Biochemist: The target is a nuclear transport factor 2 family protein from Mycolicibacterium mengxianglii.

Target sequence: MHTFRAAVEAGDFDSLPALFAEDVVFRSPIAHKPYRGRDTLAVILQAVSRVFEDLTYVREIGGASPEKGHEADHALVFTARVGDLEINGCDFLHTGADGLIDEFTVMLRPLKAVNAFAEKMSVEFAKAMEAMQQDKA

Starting minibinder: SLSKEEREKLIVKGIIQRAVDAYREEIRKHRGKMPFSEYFEKADDALEKLYDKLTKKEKRLFKKYIPVLFSAFKGIVEKTREWKRRRR

A model of the two together, with the target as the first chain:
Amino acid sequence: MHTFRAAVEAGDFDSLPALFAEDVVFRSPIAHKPYRGRDTLAVILQAVSRVFEDLTYVREIGGASPEKGHEADHALVFTARVGDLEINGCDFLHTGADGLIDEFTVMLRPLKAVNAFAEKMSVEFAKAMEAMQQDKA
Amino acid sequence: SLSKEEREKLIVKGIIQRAVDAYREEIRKHRGKMPFSEYFEKADDALEKLYDKLTKKEKRLFKKYIPVLFSAFKGIVEKTREWKRRRR
């Protein structure tokens, strides 16, 4: 089981940023512009955790997390809900030789559910920013 | 009366609220008028404009008290500027 999947299934979203390279490139399923940076992705993932309900990984392509010194690609297929709508997606992860994920791409279907996801993401991203100010780091 | 730390934290809270309000307003303003991908681009543009209006003191305090969010905010701004240059 890939380490990213294990953390998500455990509900441990706080541990996810450590899996990524500082300069990770994130390609969202909605925006054209890729985002760069572990900290940007951390805020995005906090928002995503509030949008998807009952997220379940159903297939893993590429095997277990790679050994250090080796690059690898993995695809993690999942199902979830956005409100009343079922949504299906895939997390594509490239792991560099240092063992950190340096590219992360998410693809989603079907269109109606993707639109609902985009709408809720716009709300939840703003809330994630608010939540971080209240934690008094 | 408030301590220096409490006053500084209120400034940062104000910066974050301005960012949240600007982001939400861009989403509200463009809803139904363009694809969702473009809404997020407009929202990111609003964060860039806010960043450019922050004083040196405000940026220093933002980084001091909420460094992860400051880094994320700066990353969004830098990618927004880079994206605009590639499209010219």

Structural biologist: All structures and binding changes here are computed, and none is confirmed by measurement.

Biochemist: Do Q17N, R24N and I76F strengthen the binder's hold on the target?

Structural biologist: No, predicted binding gets weaker. In helix 1, Asn24 loses arginine's salt bridge to target Glu130, and Asn17 stays marginal. Phe76 in helix 4 adds contact with target Ile44, but perhaps too little to offset the lost charge pair.

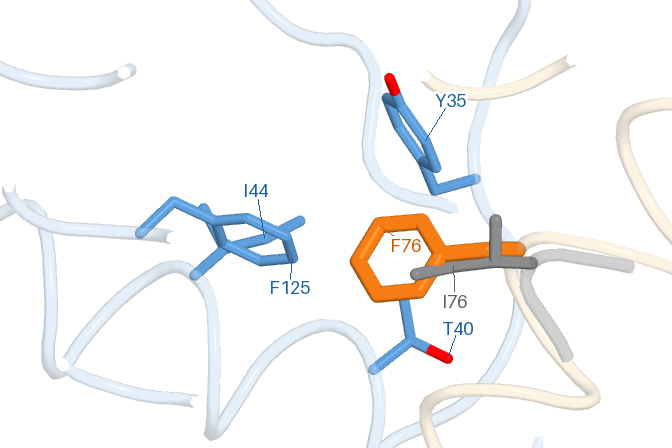
I76F near target Tyr35, Thr40, Ile44 and Phe125, with the old side chain gray, the new orange and target residues blue. Each close-up shows one of several predicted models, with close polar atoms joined by dashes; a bond that most other predictions lack is treated as absent in the text.

Biochemist: Rate A72K with T80R as positive, negative or null for affinity.

Structural biologist: Strongly negative, most likely, with no reliable binding mode predicted. Binder Ala72 sits against target Asp39 and Thr40, where lysine may not fit. The hydrogen bond from binder Thr80 to target Lys33 would also give way to neighboring positive charges.

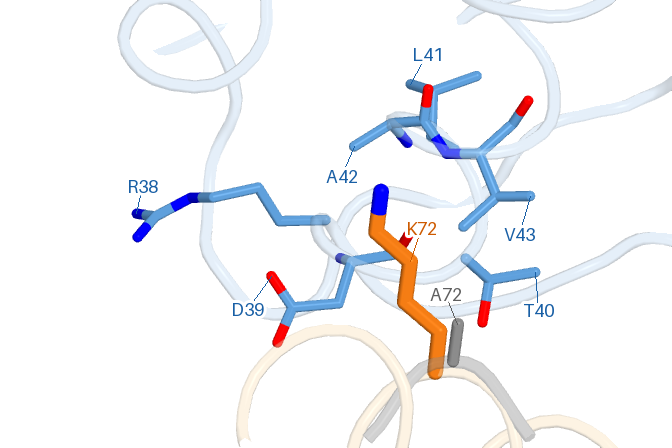
A72K laid onto the earlier pose, near target Asp39, Thr40 and Val43.

Biochemist: Do Q17K, I66N and K79R reduce binding?

Structural biologist: No, predicted binding holds. Lys17 makes no lasting contact. Loop residue Asn66 trades packing for a hydrogen bond to target Met132's backbone, while Arg79 bonds to the backbone of target Lys33 and Pro34. Binder Asp44 loses its links to target Lys33 and Tyr35, so gains and losses may cancel.

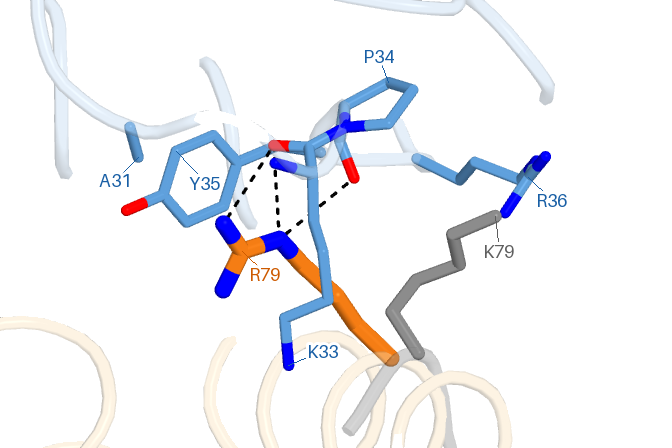
K79R beside target Lys33, Pro34, Tyr35 and Arg36.

Biochemist: Do F36T, F40M and A72D strengthen binding?

Structural biologist: No, predicted binding is far weaker, and the placement uncertain. The mutant removes helix 2 rings that cover target Ile30, Ala118, Glu119 and Met121. It also puts an acid beside target Asp39, and either change could hurt.

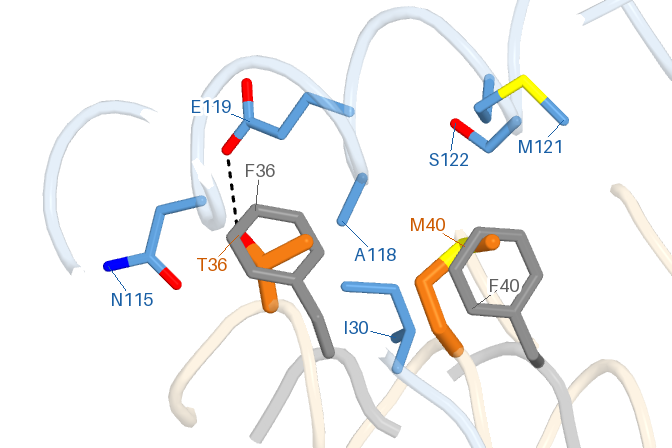
F40M and F36T near target Ile30, Ala118, Glu119 and Met121.

Biochemist: How do Q17Y, D44E and L69V rate for affinity?

Structural biologist: Negative, most likely. Glu44 keeps the hydrogen bond to target Tyr35 but loses the salt bridge to Lys33. The shorter Val69 no longer reaches target Met129, and Tyr17 finds no steady partner. Binder Arg24 loses its salt bridge too.

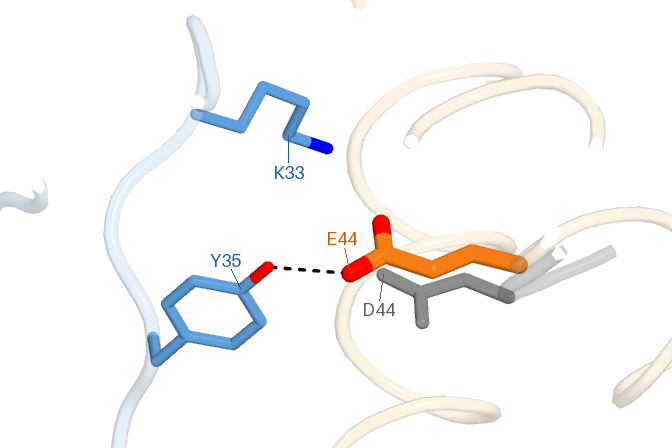
D44E beside target Lys33 and Tyr35.

Biochemist: Do Y23P and E41Q reduce binding?

Structural biologist: Yes, sharply in the prediction, which finds no dependable complex. Binder Tyr23 lies against target Ser122, Phe125 and Met129, whereas binder Glu41 only grazes the target. Proline removes the ring and may disrupt helix 1.

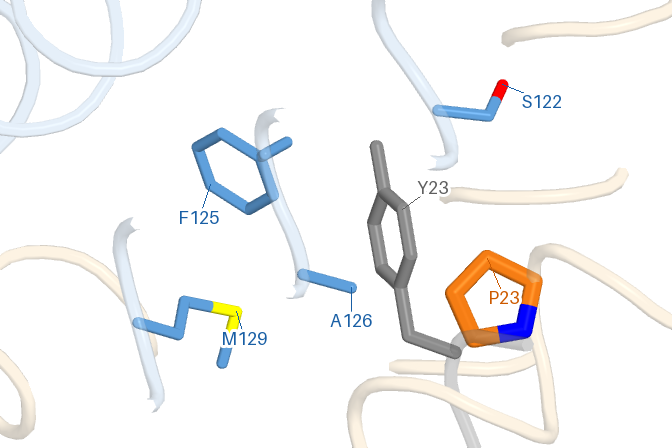
Y23P facing target Ser122, Phe125 and Met129.

Biochemist: Do K13M, V20F and S71K tighten the hold?

Structural biologist: No, it is predicted to be far weaker, with no clear docking. Binder Lys13 is peripheral, but phenylalanine may crowd target Met129 and Glu130 where valine fits. Lysine also replaces a serine that hydrogen-bonds to target Asp39.

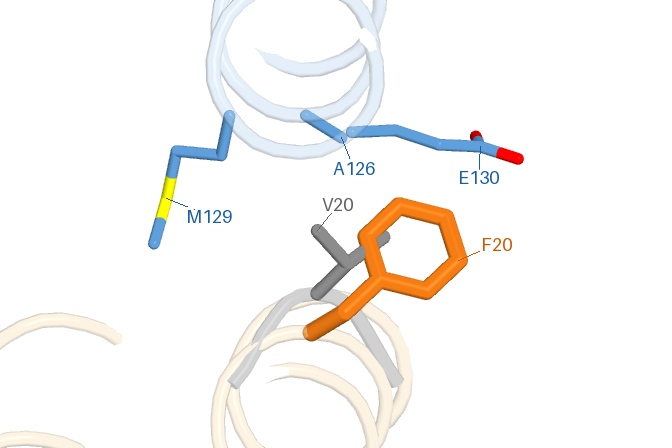
V20F facing target Ala126, Met129 and Glu130.

Biochemist: Rate Y23E with F40L.

Structural biologist: Strongly negative, most likely, and the modelled position is unreliable. Glutamate brings charge to target Phe125 and Met129, while leucine offers less surface to target Ile30 and Met121. Both plausibly weaken hydrophobic packing.

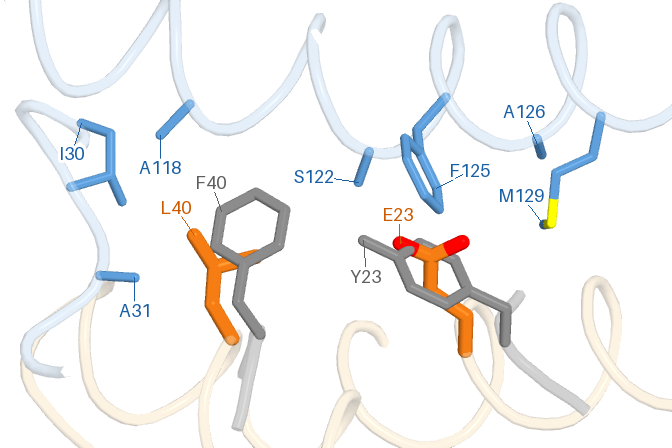
F40L and Y23E near target Ile30, Ala118, Phe125 and Met129.

Biochemist: Do R24Y and F36I reduce binding?

Structural biologist: Yes, they are predicted to. Tyr24 touches target Val123 but cannot form a salt bridge with Glu130. Ile36 keeps target Asn115 and Ala118 while losing Glu119. The missing salt bridge is again a suspect.

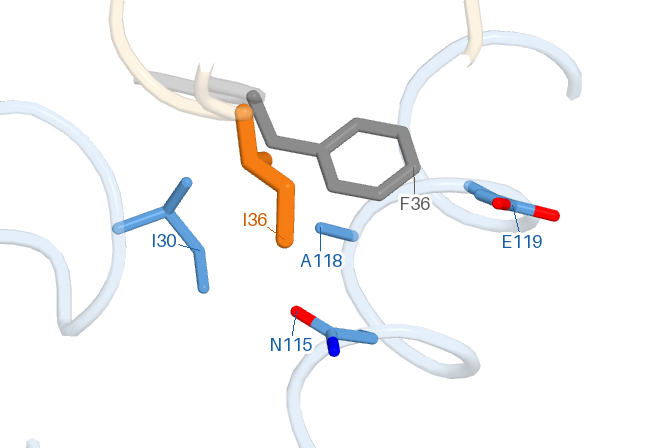
F36I near target Asn115, Ala118 and Glu119.

Biochemist: Do F36P and K79R strengthen binding?

Structural biologist: Yes, greatly in the prediction, and both carry forward in the best design so far. Pro36 keeps only target Ala118, though proline can suit the start of a helix. Arg79 leaves the like-charged target Arg36 and bonds to the backbone of Lys33 and Pro34, despite Lys33's positive charge. It does the same in the earlier neutral mutant, so contacts alone don't explain the gain.

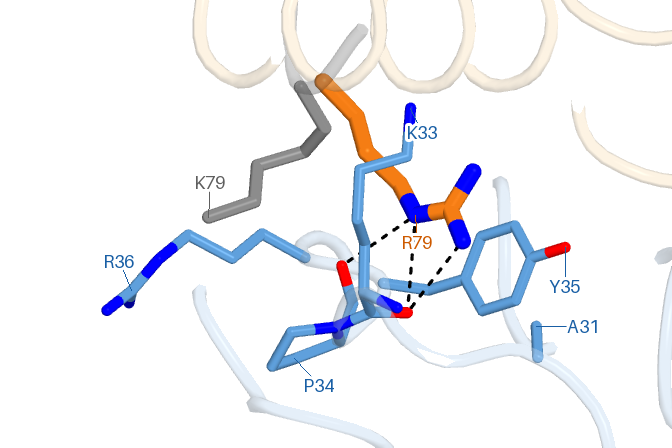
K79R beside target Lys33, Pro34, Tyr35 and Arg36.

Biochemist: Positive, negative or null for I16Y, S71E and A72S?

Structural biologist: Strongly negative, most likely, with no trustworthy arrangement predicted. Tyr16 adds bulk near target Gln133. Glu71 may repel target Asp39, serine's hydrogen-bond partner, and Ser72 adds a hydroxyl to the close fit beside it.

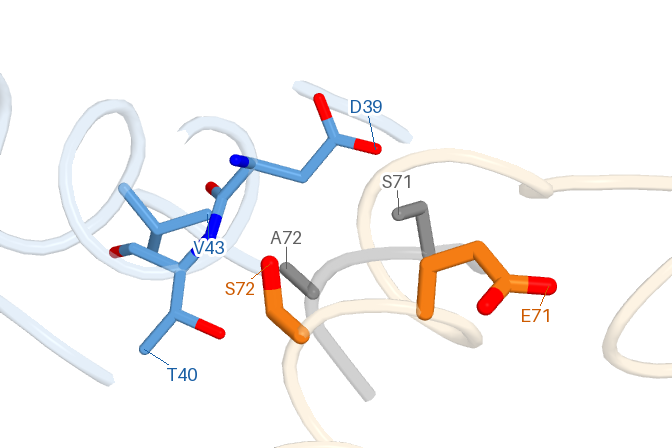
A72S and S71E near target Asp39, Thr40 and Val43.

Biochemist: Do I16Y and F40E reduce binding?

Structural biologist: Yes, predicted binding falls steeply. Tyr16 gains a hydrogen bond to target Met129's backbone. Glu40 bonds to target Ser122 but abandons Ile30, Ala118 and Met121, suggesting that polar bonds cannot replace this hydrophobic contact.

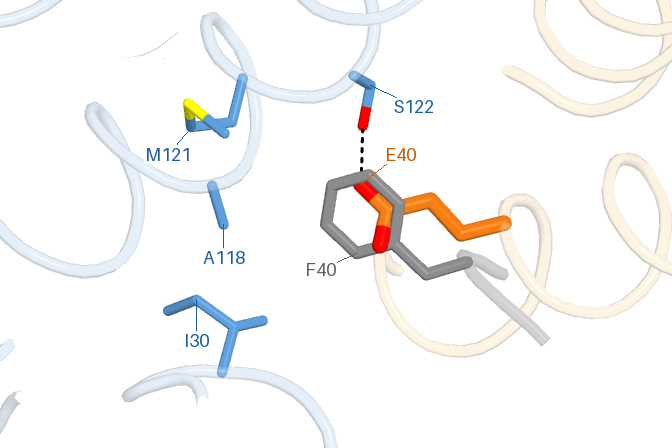
F40E near target Ile30, Ala118, Met121 and Ser122.

Biochemist: Do I16H, Y23V and I76S strengthen the hold?

Structural biologist: No, modelled binding gets weaker. His16 bonds to target Met129's backbone, but the smaller Val23 and Ser76 both lose target Phe125. Uncovering that ring may be the cost, along with reduced packing by binder Phe40.

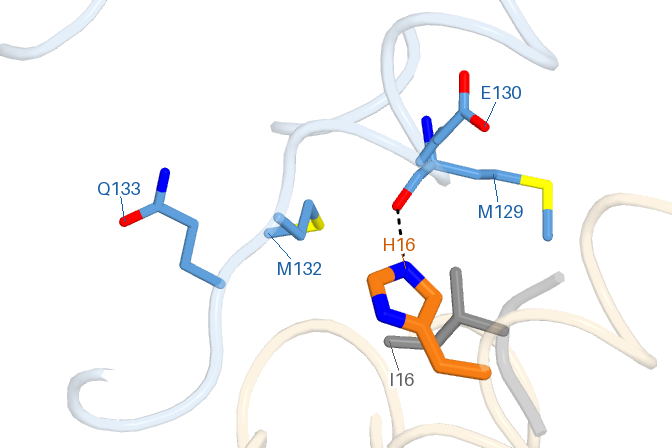
I16H near target Met129, Glu130 and Gln133.

Biochemist: Rate S71H with W83Y.

Structural biologist: Negative, most likely. Tyr83 touches target Lys33 as tryptophan does. His71 still meets target Asp39 but lacks serine's hydrogen bond, a plausible reason for the decline.

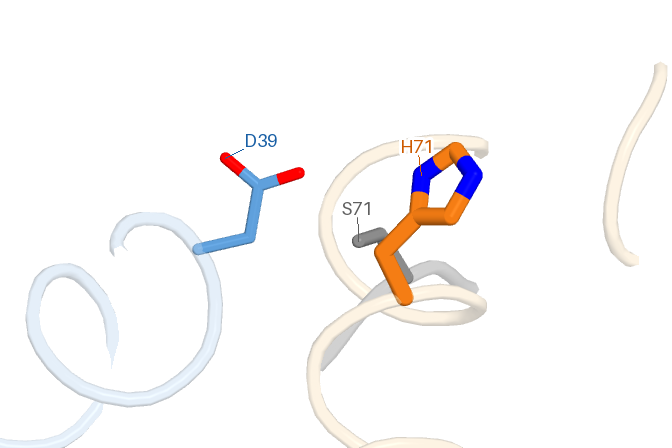
S71H beside target Asp39.

Biochemist: Do I27V and L69I reduce binding?

Structural biologist: Yes, heavily in the prediction, which cannot place the binder reliably. Binder Ile27 meets target Ser122, and binder Leu69 meets target Met129 and Met132. Shortening one and moving the other's branch may spoil the fit, but the contacts don't explain so large a drop.

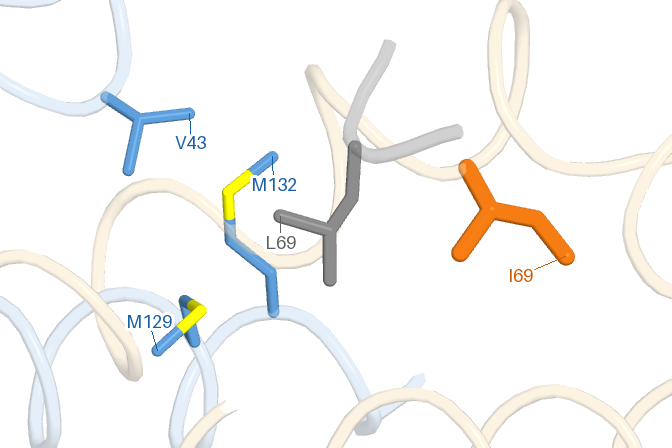
L69I laid onto the earlier pose, near target Val43, Met129 and Met132.

Biochemist: Do V20A, I66N and F73L strengthen binding?

Structural biologist: Yes, predicted binding improves, and all three join the best design so far. Ala20 trades target Met129 for Ala126, perhaps letting helix 1 settle closer, as binder Gln17 now rests against target Glu130. Asn66 bonds to target Met132's backbone, and position 73 has no steady target contact before or after. No one substitution can take the credit.

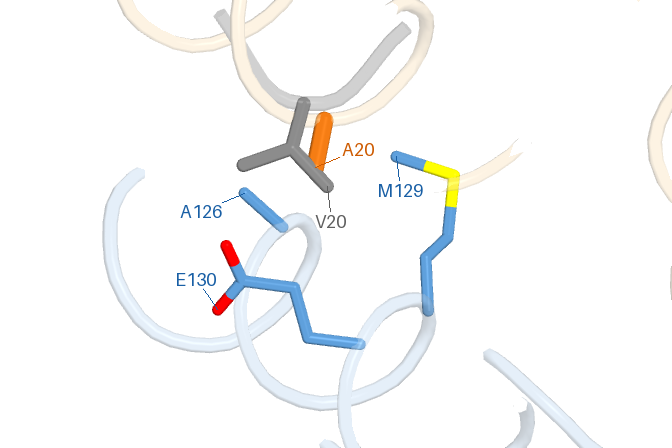
V20A facing target Ala126, Met129 and Glu130.

Biochemist: How do E41L and A72E rate?

Structural biologist: Strongly negative, most likely. Leu41 gains packing with target His32 and Lys33. Glu72 hydrogen-bonds to target Thr40, but alanine's backbone bond there and its contact with Asp39 are gone. Extra bulk and charge probably fit poorly.

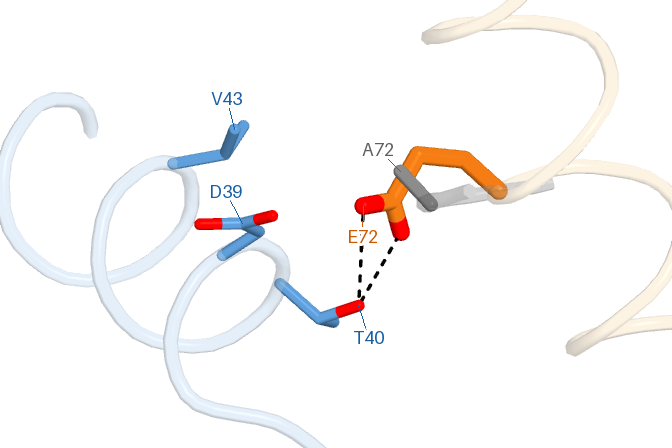
A72E near target Asp39, Thr40 and Val43.

Biochemist: Do K13S and Q17R reduce binding?

Structural biologist: No, predicted binding holds, and neither is kept. Ser13 swaps packing against target Gln133 for a hydrogen bond, while Arg17 loses glutamine's bond to target Glu130. These may offset each other.

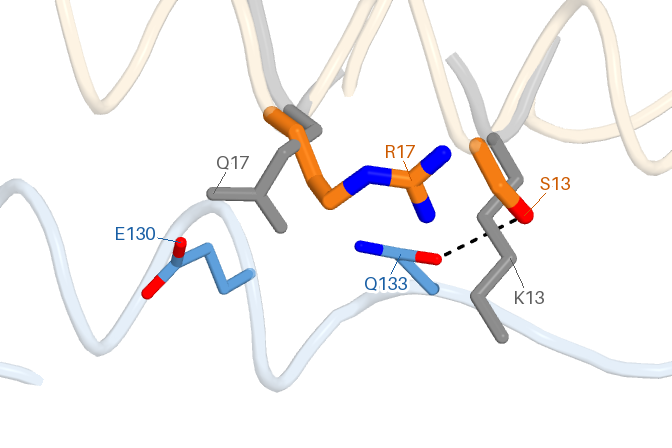
K13S and Q17R near target Glu130 and Gln133.

Biochemist: Which design is best overall?

Structural biologist: The one carrying V20A, F36P, I66N, F73L and K79R, predicted to bind far better than the start.

Final sequence: SLSKEEREKLIVKGIIQRAADAYREEIRKHRGKMPPSEYFEKADDALEKLYDKLTKKEKRLFKKYNPVLFSALKGIVERTREWKRRRR

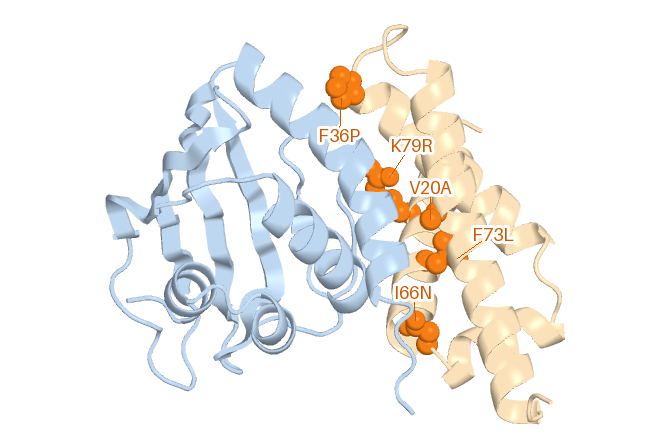
The final complex, with the target pale blue, the binder pale orange and side chains that differ from the start as orange spheres.

Biochemist: What does this target want from a binder?

Structural biologist: The predictions favor hydrophobic cover for its helical face: binder Phe40 against target Ile30 and Met121, Tyr23 and Ile76 against Phe125, Leu69 against Met129 and Met132, and Ile27 against Ser122. They favor small binder residues at close approaches, namely Ala20, Ala72 and Ser71, whose hydroxyl bonds to target Asp39.

Around these, the best design has Pro36 early in helix 2, salt bridges from Arg24 and Arg31 to target Glu130 and Glu119, and Asn66 and Arg79 bonding to target backbone. Since substitutions always come in groups, each preference is an inference. With that caution, the predictions argue against bulk or charge at binder positions 71 and 72, a large ring at 20, reshaping Leu69, and giving up Arg24 or the rings at 23 and 40.